# A nanobody against UPF0102 protein A3B32_00620

The binder covers a face of UPF0102 protein A3B32_00620, from Candidatus Uhrbacteria, where a helix runs beside a strand and the loop that joins them. This surface mixes hydrophobic side chains with charged and polar ones. All structures here are computed rather than measured, and each effect on binding is a judgment drawn from a predicted interface.

Target sequence: MMTIGQRGERIAARYLMQQGYRVLVRGWHGGGCEIDLIALDGDEVVFVEVKTRRNIAMGFPEQAVGTAKLRHIERGAQAWLLAHDPKTRWRVDVVSILYRDGTPHLTHFRGIGYA

Starting nanobody: QVQLVESGGGLVRPGGSLRLSCAASGSTFSDLTMGWYRQAPGKQRELVARIFTTGGAAYADSVKGRFTISRDNAKNAVYLQMNSLKPEDTAVYYCNAQSFFYGGRGYWGQGTQVTVSS

The two are predicted to dock like this:
Amino acid sequence: MMTIGQRGERIAARYLMQQGYRVLVRGWHGGGCEIDLIALDGDEVVFVEVKTRRNIAMGFPEQAVGTAKLRHIERGAQAWLLAHDPKTRWRVDVVSILYRDGTPHLTHFRGIGYA
Amino acid sequence: QVQLVESGGGLVRPGGSLRLSCAASGSTFSDLTMGWYRQAPGKQRELVARIFTTGGAAYADSVKGRFTISRDNAKNAVYLQMNSLKPEDTAVYYCNAQSFFYGGRGYWGQGTQVTVSS
């Protein structure tokens, strides 16, 4: 049915809504880039990268976000901001999901790239 | 780490112009989102203009059409051209730099005073 990544994004969106965020967009494409989720945390726009994996031997998902991926996220985020809310505060978060025997374990890393 | 030094402030009559400059030193200026903020006495610091790494710019409503932000990556500098100045523009103007890749707080300059008075 859904891929492990698609399930992870669904889980991340539900988690964020439970934390009081308003999810604006799932799977946004712009600036030649993809953003997994875009949400509001109050008046702050949050660009969310969702990383999933099945075991620790592959490394932690947040550690796999390399420089090239961060620059893609930056380009996409700037394109979204310029088109929708160019003066607002923003940040980038990572939601890390580790599956163990089909059970997801979620960790939310706030503020990657927030000044 | 990034160090920011503002210049170009001063006293000017209403309707006049000033050009603020912010020299950045340290590494990786082209990776920074740059901005100008201002703070008048007794007021909160507010965003005046922002310029993204891609060159896209945003302005506070109160300065649109009068102020222009620009950047010169070869000189590691950001500028604010301020035209048609009003007494309400009187404030300390601060240069700001933000790194997108790490969540530390941004970098701030010392500020430069702009006074618009008859």

Residues are numbered sequentially along each chain, not by an antibody scheme. Every swap is in the binder, and each design is built on, and compared with, the best design so far.

## Y102R

Binder Y102, in CDR3, only grazes target G113 and Y114. Swapping in arginine is predicted to leave binding about the same, and the swap is dropped. R102 just brushes target G113, so neither side chain seems to contribute much.

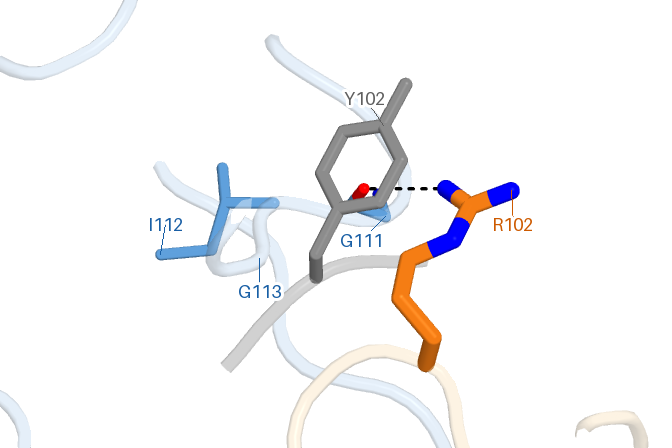
Y102R near target G111, I112 and G113, with the old binder overlaid on the new pose, the old side chain gray, the new one orange and the target blue. These views use one predicted model apiece and draw its polar contacts as dashes; the text counts only contacts that most of the models share.

## F100I

Binder F100, in CDR3, packs against target I73, E74, A77, W90 and V92, between helix and strand. For F100I, the computed verdict is neutral, and phenylalanine stays. I100 keeps target E74 and V92 and reaches L70, while binder F101 picks up target T67. Binder R50 and F52 lose their packing on target W90, and binder T53 its hydrogen bond to target E74. A smaller hydrophobic residue apparently fits, at the price of some rearrangement.

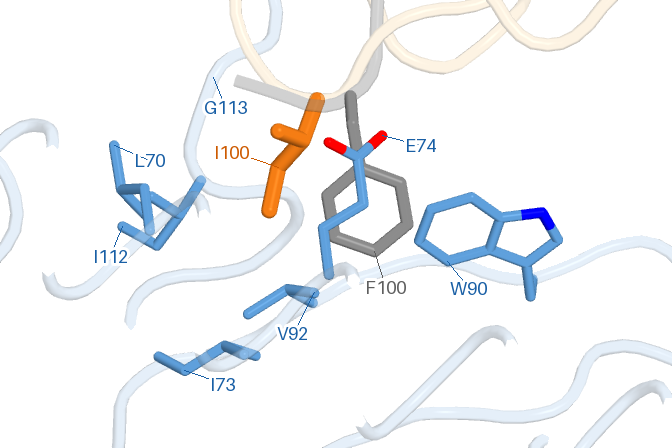
F100I among target L70, I73, E74, W90 and V92.

## F52M

Binder F52, in CDR2, rests on target Q78, L81, L82 and W90. Carrying F52M, the binder is predicted to bind far worse, and the swap is discarded. No reliable pose emerges. Methionine is hydrophobic too, so this patch probably needs the broad, rigid face of a ring.

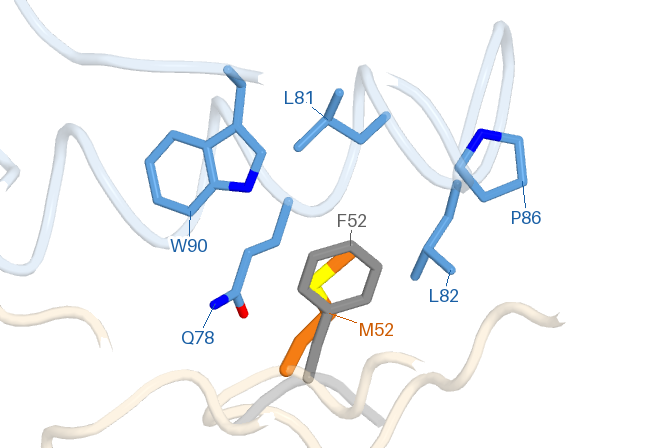
F52M beside target Q78, L81, L82, P86 and W90.

## F101Y

Binder F101, in CDR3, lies against target L70 and R71 on the helix. The F101Y design comes out as a severely impaired binder in the prediction and is set aside. Its placement is uncertain, so no contacts explain why one added hydroxyl costs so much.

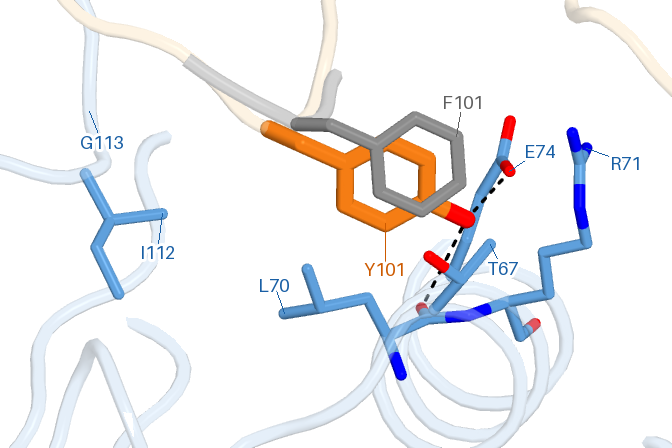
F101Y near target T67, L70, R71 and E74.

## F52M + G103E

The swap at binder F52 is paired with one at G103, a CDR3 residue that skims target I112, G113 and Y114. Swapping in both is expected to give a much weaker binder, and neither is kept. The complex has no dependable pose. F52M does similar damage alone, so the effect of the glutamate cannot be read.

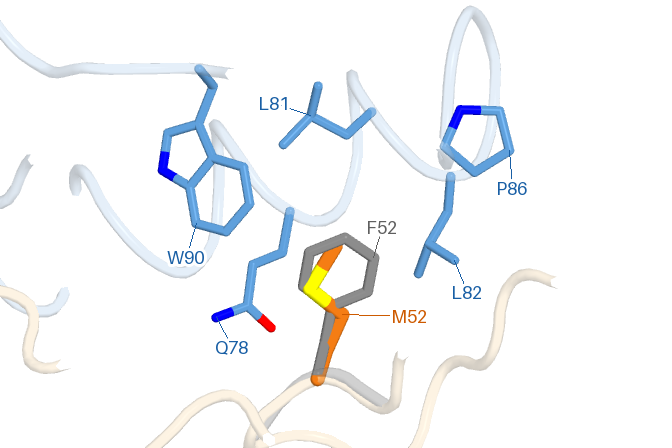
F52M from this pair, overlaid on the earlier pose beside target Q78, L81, L82 and W90.

## G104V

Binder G104, in CDR3, has only a glancing contact with target Y114. For G104V, the predicted verdict is unfavorable, and glycine remains. The binder cannot be placed with confidence. A branched side chain may crowd the target or restrict a bend that glycine allows.

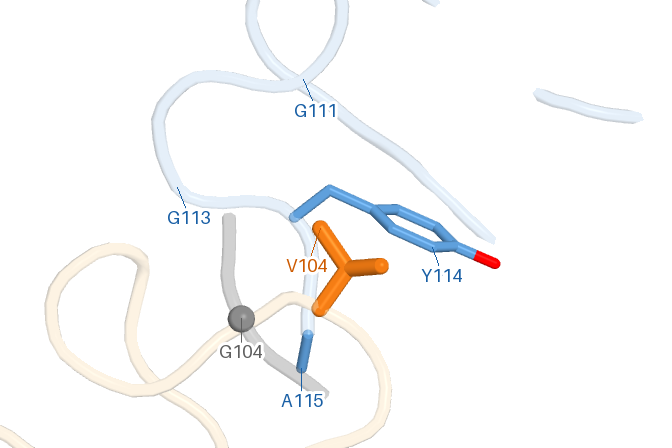
G104V overlaid on the earlier pose near target G111, G113, Y114 and A115.

## G56P + F100M

Binder G56, in CDR2, grazes target L82, while binder F100 sits between the target's helix and strand. With both swaps, modelled binding is far worse, and the pair is dropped. No trustworthy pose forms. Proline could distort CDR2, or methionine could fill the F100 site poorly, but the two effects are not separated.

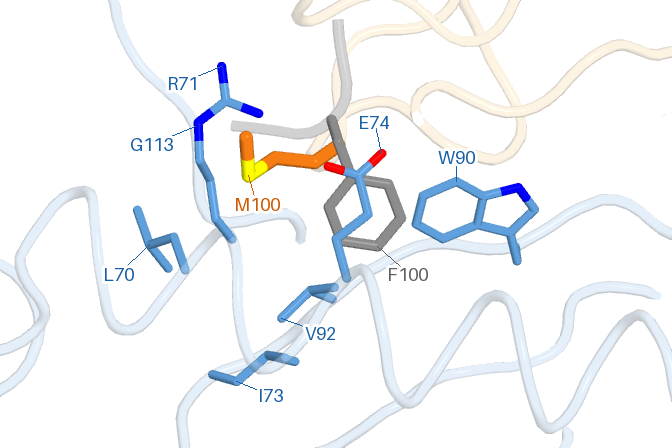
F100M from this pair, among target L70, I73, E74, W90 and V92.

## T33V

Binder T33, in CDR1, makes slight contact with target Q78 and W90. The T33V design registers as an improved binder in the prediction and becomes the best design so far. V33 packs against target W90 and binder R50 gains packing on target K87, though binder D31 loses its salt bridge to target R71. Valine replaces threonine's hydroxyl with a methyl group, which likely suits the tryptophan ring better without needing more room.

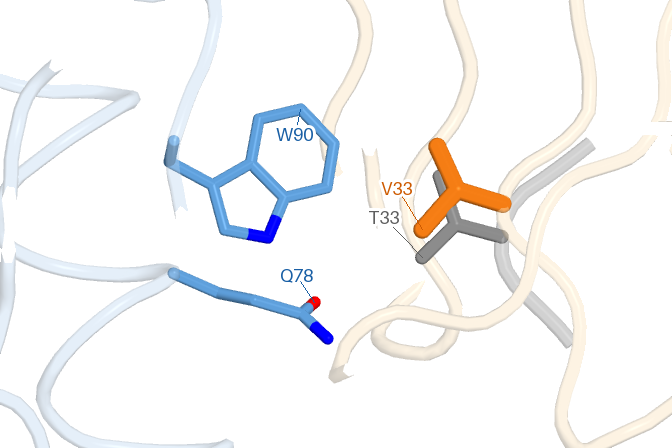
T33V next to target Q78 and W90.

## R50K

Binder R50, in CDR2, hydrogen-bonds to the backbone of target P86 and T88 and packs against K87 and W90. Swapping in lysine is predicted to weaken binding, so arginine stays. K50 only brushes those residues. The charge is unchanged, which suggests that the target loop needs the reach and spread of arginine's hydrogen-bond donors.

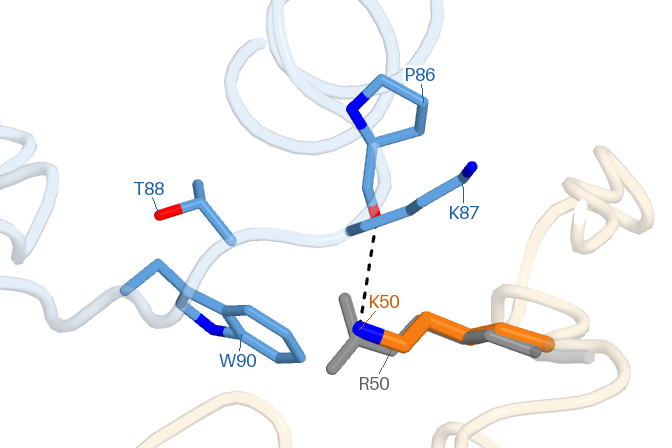
R50K beside target P86, K87, T88 and W90.

## Y102S + G106E

In CDR3, binder Y102 now grazes target I112 and G113, and binder G106 has no lasting target contact. For this pair, the computed verdict is favorable, and both swaps join T33V in the best design so far.

S102 only skims target G111, I112 and G113, and E106 makes no stable contact. Binder D31 regains its salt bridge to target R71, though it also nears the like-charged E74. Binder F52 gains target P86, while binder F101 loses packing on target E74, V92 and I112. The benefit may be indirect, through the shape of CDR3, and neither swap can be credited alone.

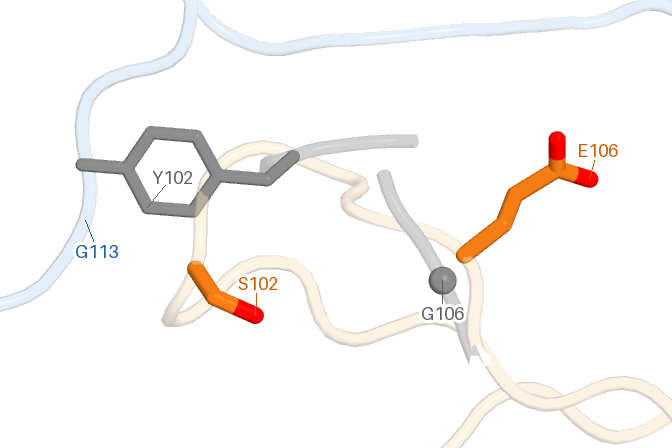
Y102S + G106E with target G113, the old binder overlaid on the new pose.

## F52V + T53Y

Binder F52 now covers target Q78, L81, L82 and P86. Its CDR2 neighbor T53 hydrogen-bonds to target E74 and Q78, and also holds Q78 through its backbone and by packing. Carrying both swaps, the binder is expected to bind far worse, and neither is retained. It has no convincing pose. The pair removes a ring and a short polar anchor together, so either could be responsible.

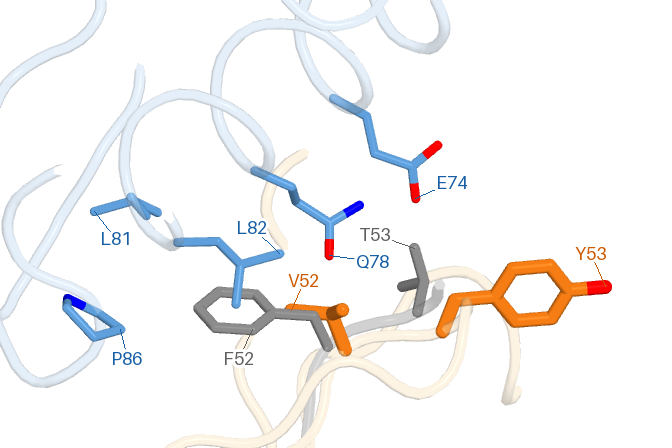
F52V + T53Y overlaid on the earlier pose near target E74, Q78, L81, L82 and P86.

## F52Y

Binder F52, on the same patch from target Q78 to P86, now gains just a hydroxyl. The F52Y design is predicted to be an equivalent binder and is not adopted. Y52 keeps the packing and hydrogen-bonds to the backbone of target P86. However, binder R50 loses its packing on target K87, and binder Y59 its backbone hydrogen bond to that residue. Set beside methionine and valine, this supports the ring as the important feature.

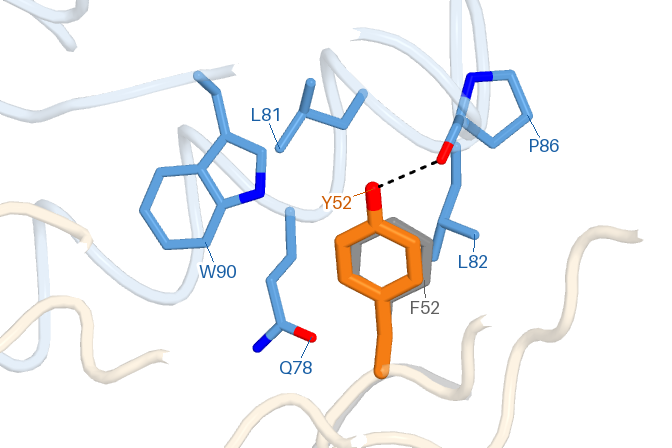
F52Y against target Q78, L81, L82, P86 and W90.

## T53Y

Binder T53, the hydrogen-bond partner of target E74 and Q78, is now changed alone. Swapping in tyrosine leaves a much weaker binder by prediction, and threonine stays.

Y53 packs against target R75 and Q78 and keeps the backbone bond to Q78, but the side-chain hydrogen bonds vanish. Binder D31 gains contacts with target R71, R75 and Q78. Farther off, binder D61 loses its salt bridge to target K87, and binder G103 its backbone bonds to target V92 and I112. The bulky ring seems to shift the whole binder, and could by itself account for the F52V + T53Y result.

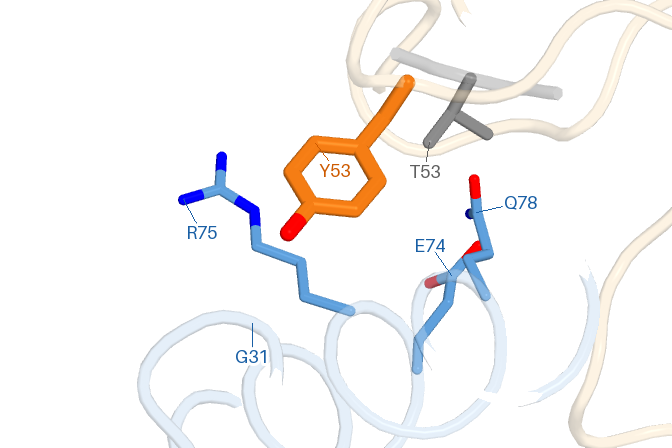
T53Y near target G31, E74, R75 and Q78.

## F101Q

Binder F101 packs against target L70 and R71, and its backbone now bonds to that of target Y114. For F101Q, the modelled verdict is neutral, and phenylalanine is retained. Q101 keeps only the L70 contact. An aromatic ring appears dispensable here, and polarity alone is unlikely to explain the F101Y result.

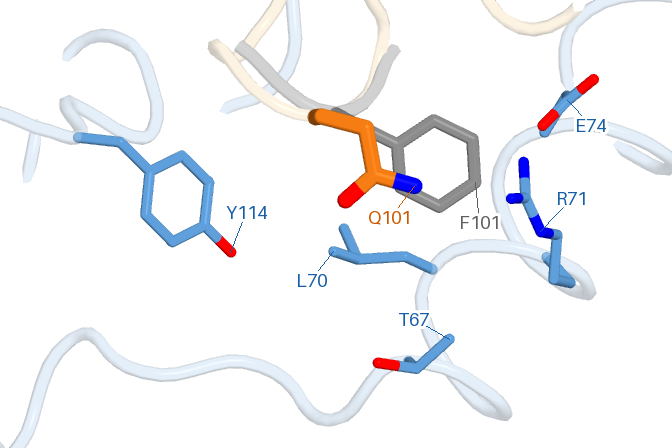
F101Q near target T67, L70, R71, E74 and Y114.

## D31L + R50W

Binder D31, in CDR1, pairs with target R71 and lies close to E74, while binder R50 grips the backbone of target P86 and T88. With both swaps, predicted binding is far worse, and they are discarded. No pose is reliable. Losing the arginine is a plausible cause, given R50K, but D31L also removes a salt bridge and neither swap is isolated.

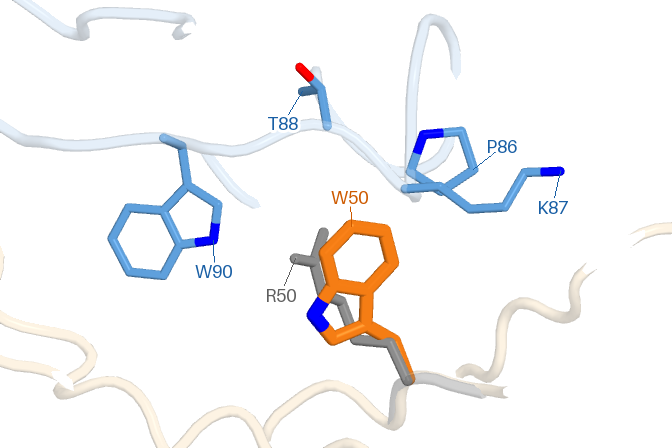
R50W from this pair, overlaid on the earlier pose beside target P86, K87, T88 and W90.

## G56Y + F101Y

Binder G56 only brushes target L82, and binder F101 lies on target L70 and R71. This design is computed to be an impaired binder and is dropped. Y56 packs against target L82. Y101 keeps target L70 and hydrogen-bonds to E74, but gives up R71 and the backbone bond to Y114. Binder T53 also loses its packing on target Q78. F101Y is suspect from its earlier showing alone, although that was on a different background and G56Y may contribute.

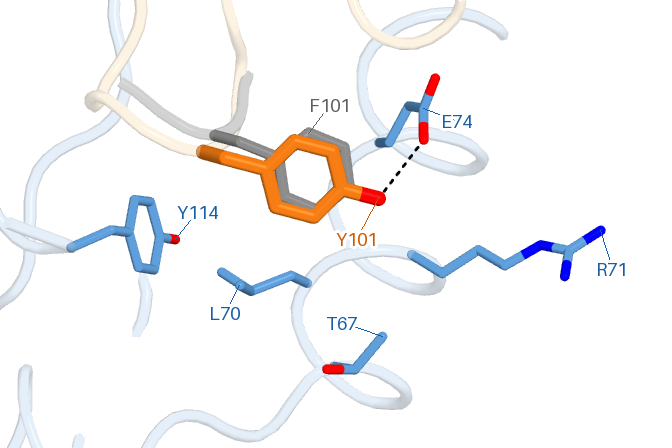
F101Y from this pair, near target T67, L70, R71, E74 and Y114.

## G103Y

Binder G103 holds target V92 and I112 through backbone-to-backbone hydrogen bonds. Swapping in tyrosine is predicted to give a stronger binder, and the swap is kept.

Y103 packs against target V65, L70, V92, G111 and Y114 and hydrogen-bonds to the backbone of V65. The backbone bond to V92 survives, while the one to I112 goes. Binder Q98 gains a hydrogen bond to the backbone of target W90, and binder F101 and R105 gain packing on target T67 and I112, respectively. Binder R50 loses its packing on target K87. The ring likely fills a hydrophobic hollow that glycine leaves empty, with its hydroxyl anchored at the edge.

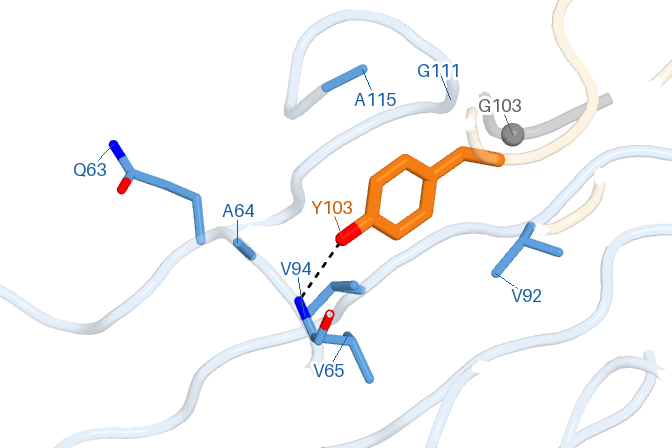
G103Y among target A64, V65, V92, V94 and G111.

## T33V + Y102S + G106E + G103Y

The best design overall carries these four swaps. It is predicted to bind far better than the starting nanobody, with a confidently modelled interface. In this complex, binder E106 also forms a salt bridge with target R89.

Final sequence: QVQLVESGGGLVRPGGSLRLSCAASGSTFSDLVMGWYRQAPGKQRELVARIFTTGGAAYADSVKGRFTISRDNAKNAVYLQMNSLKPEDTAVYYCNAQSFFSYGREYWGQGTQVTVSS

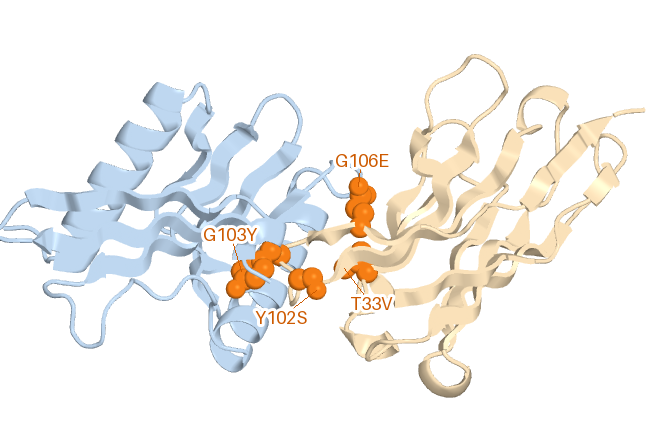
The final complex, with the target pale blue, the binder pale orange and the changed side chains as orange spheres.

## What this target wants

The predictions favor a binder that covers the hydrophobic surfaces around the target's helix and strand. That means tyrosine at binder 103 for the hollow by target V65, L70 and V92, and valine at 33 against target W90. Binder 52 needs an aromatic ring over target L81 and L82. Binder 100 takes phenylalanine or isoleucine near target V92.

They also favor precise polar anchors: arginine at binder 50 for the backbone of target P86 and T88, and threonine at 53 for target E74 and Q78. Salt bridges from binder D31, D61 and E106 to target R71, K87 and R89 accompany these, though none is tested alone. Binder 102 is permissive, with serine favored as a pair with E106, and binder 101 accepts phenylalanine or glutamine.

The predictions argue against methionine at binder 52, lysine at 50, tyrosine at 53 or 101, and valine in place of G104. G56P, G56Y, F100M, F52V, G103E, D31L and R50W appear only in unfavorable pairs, so their individual effects remain open.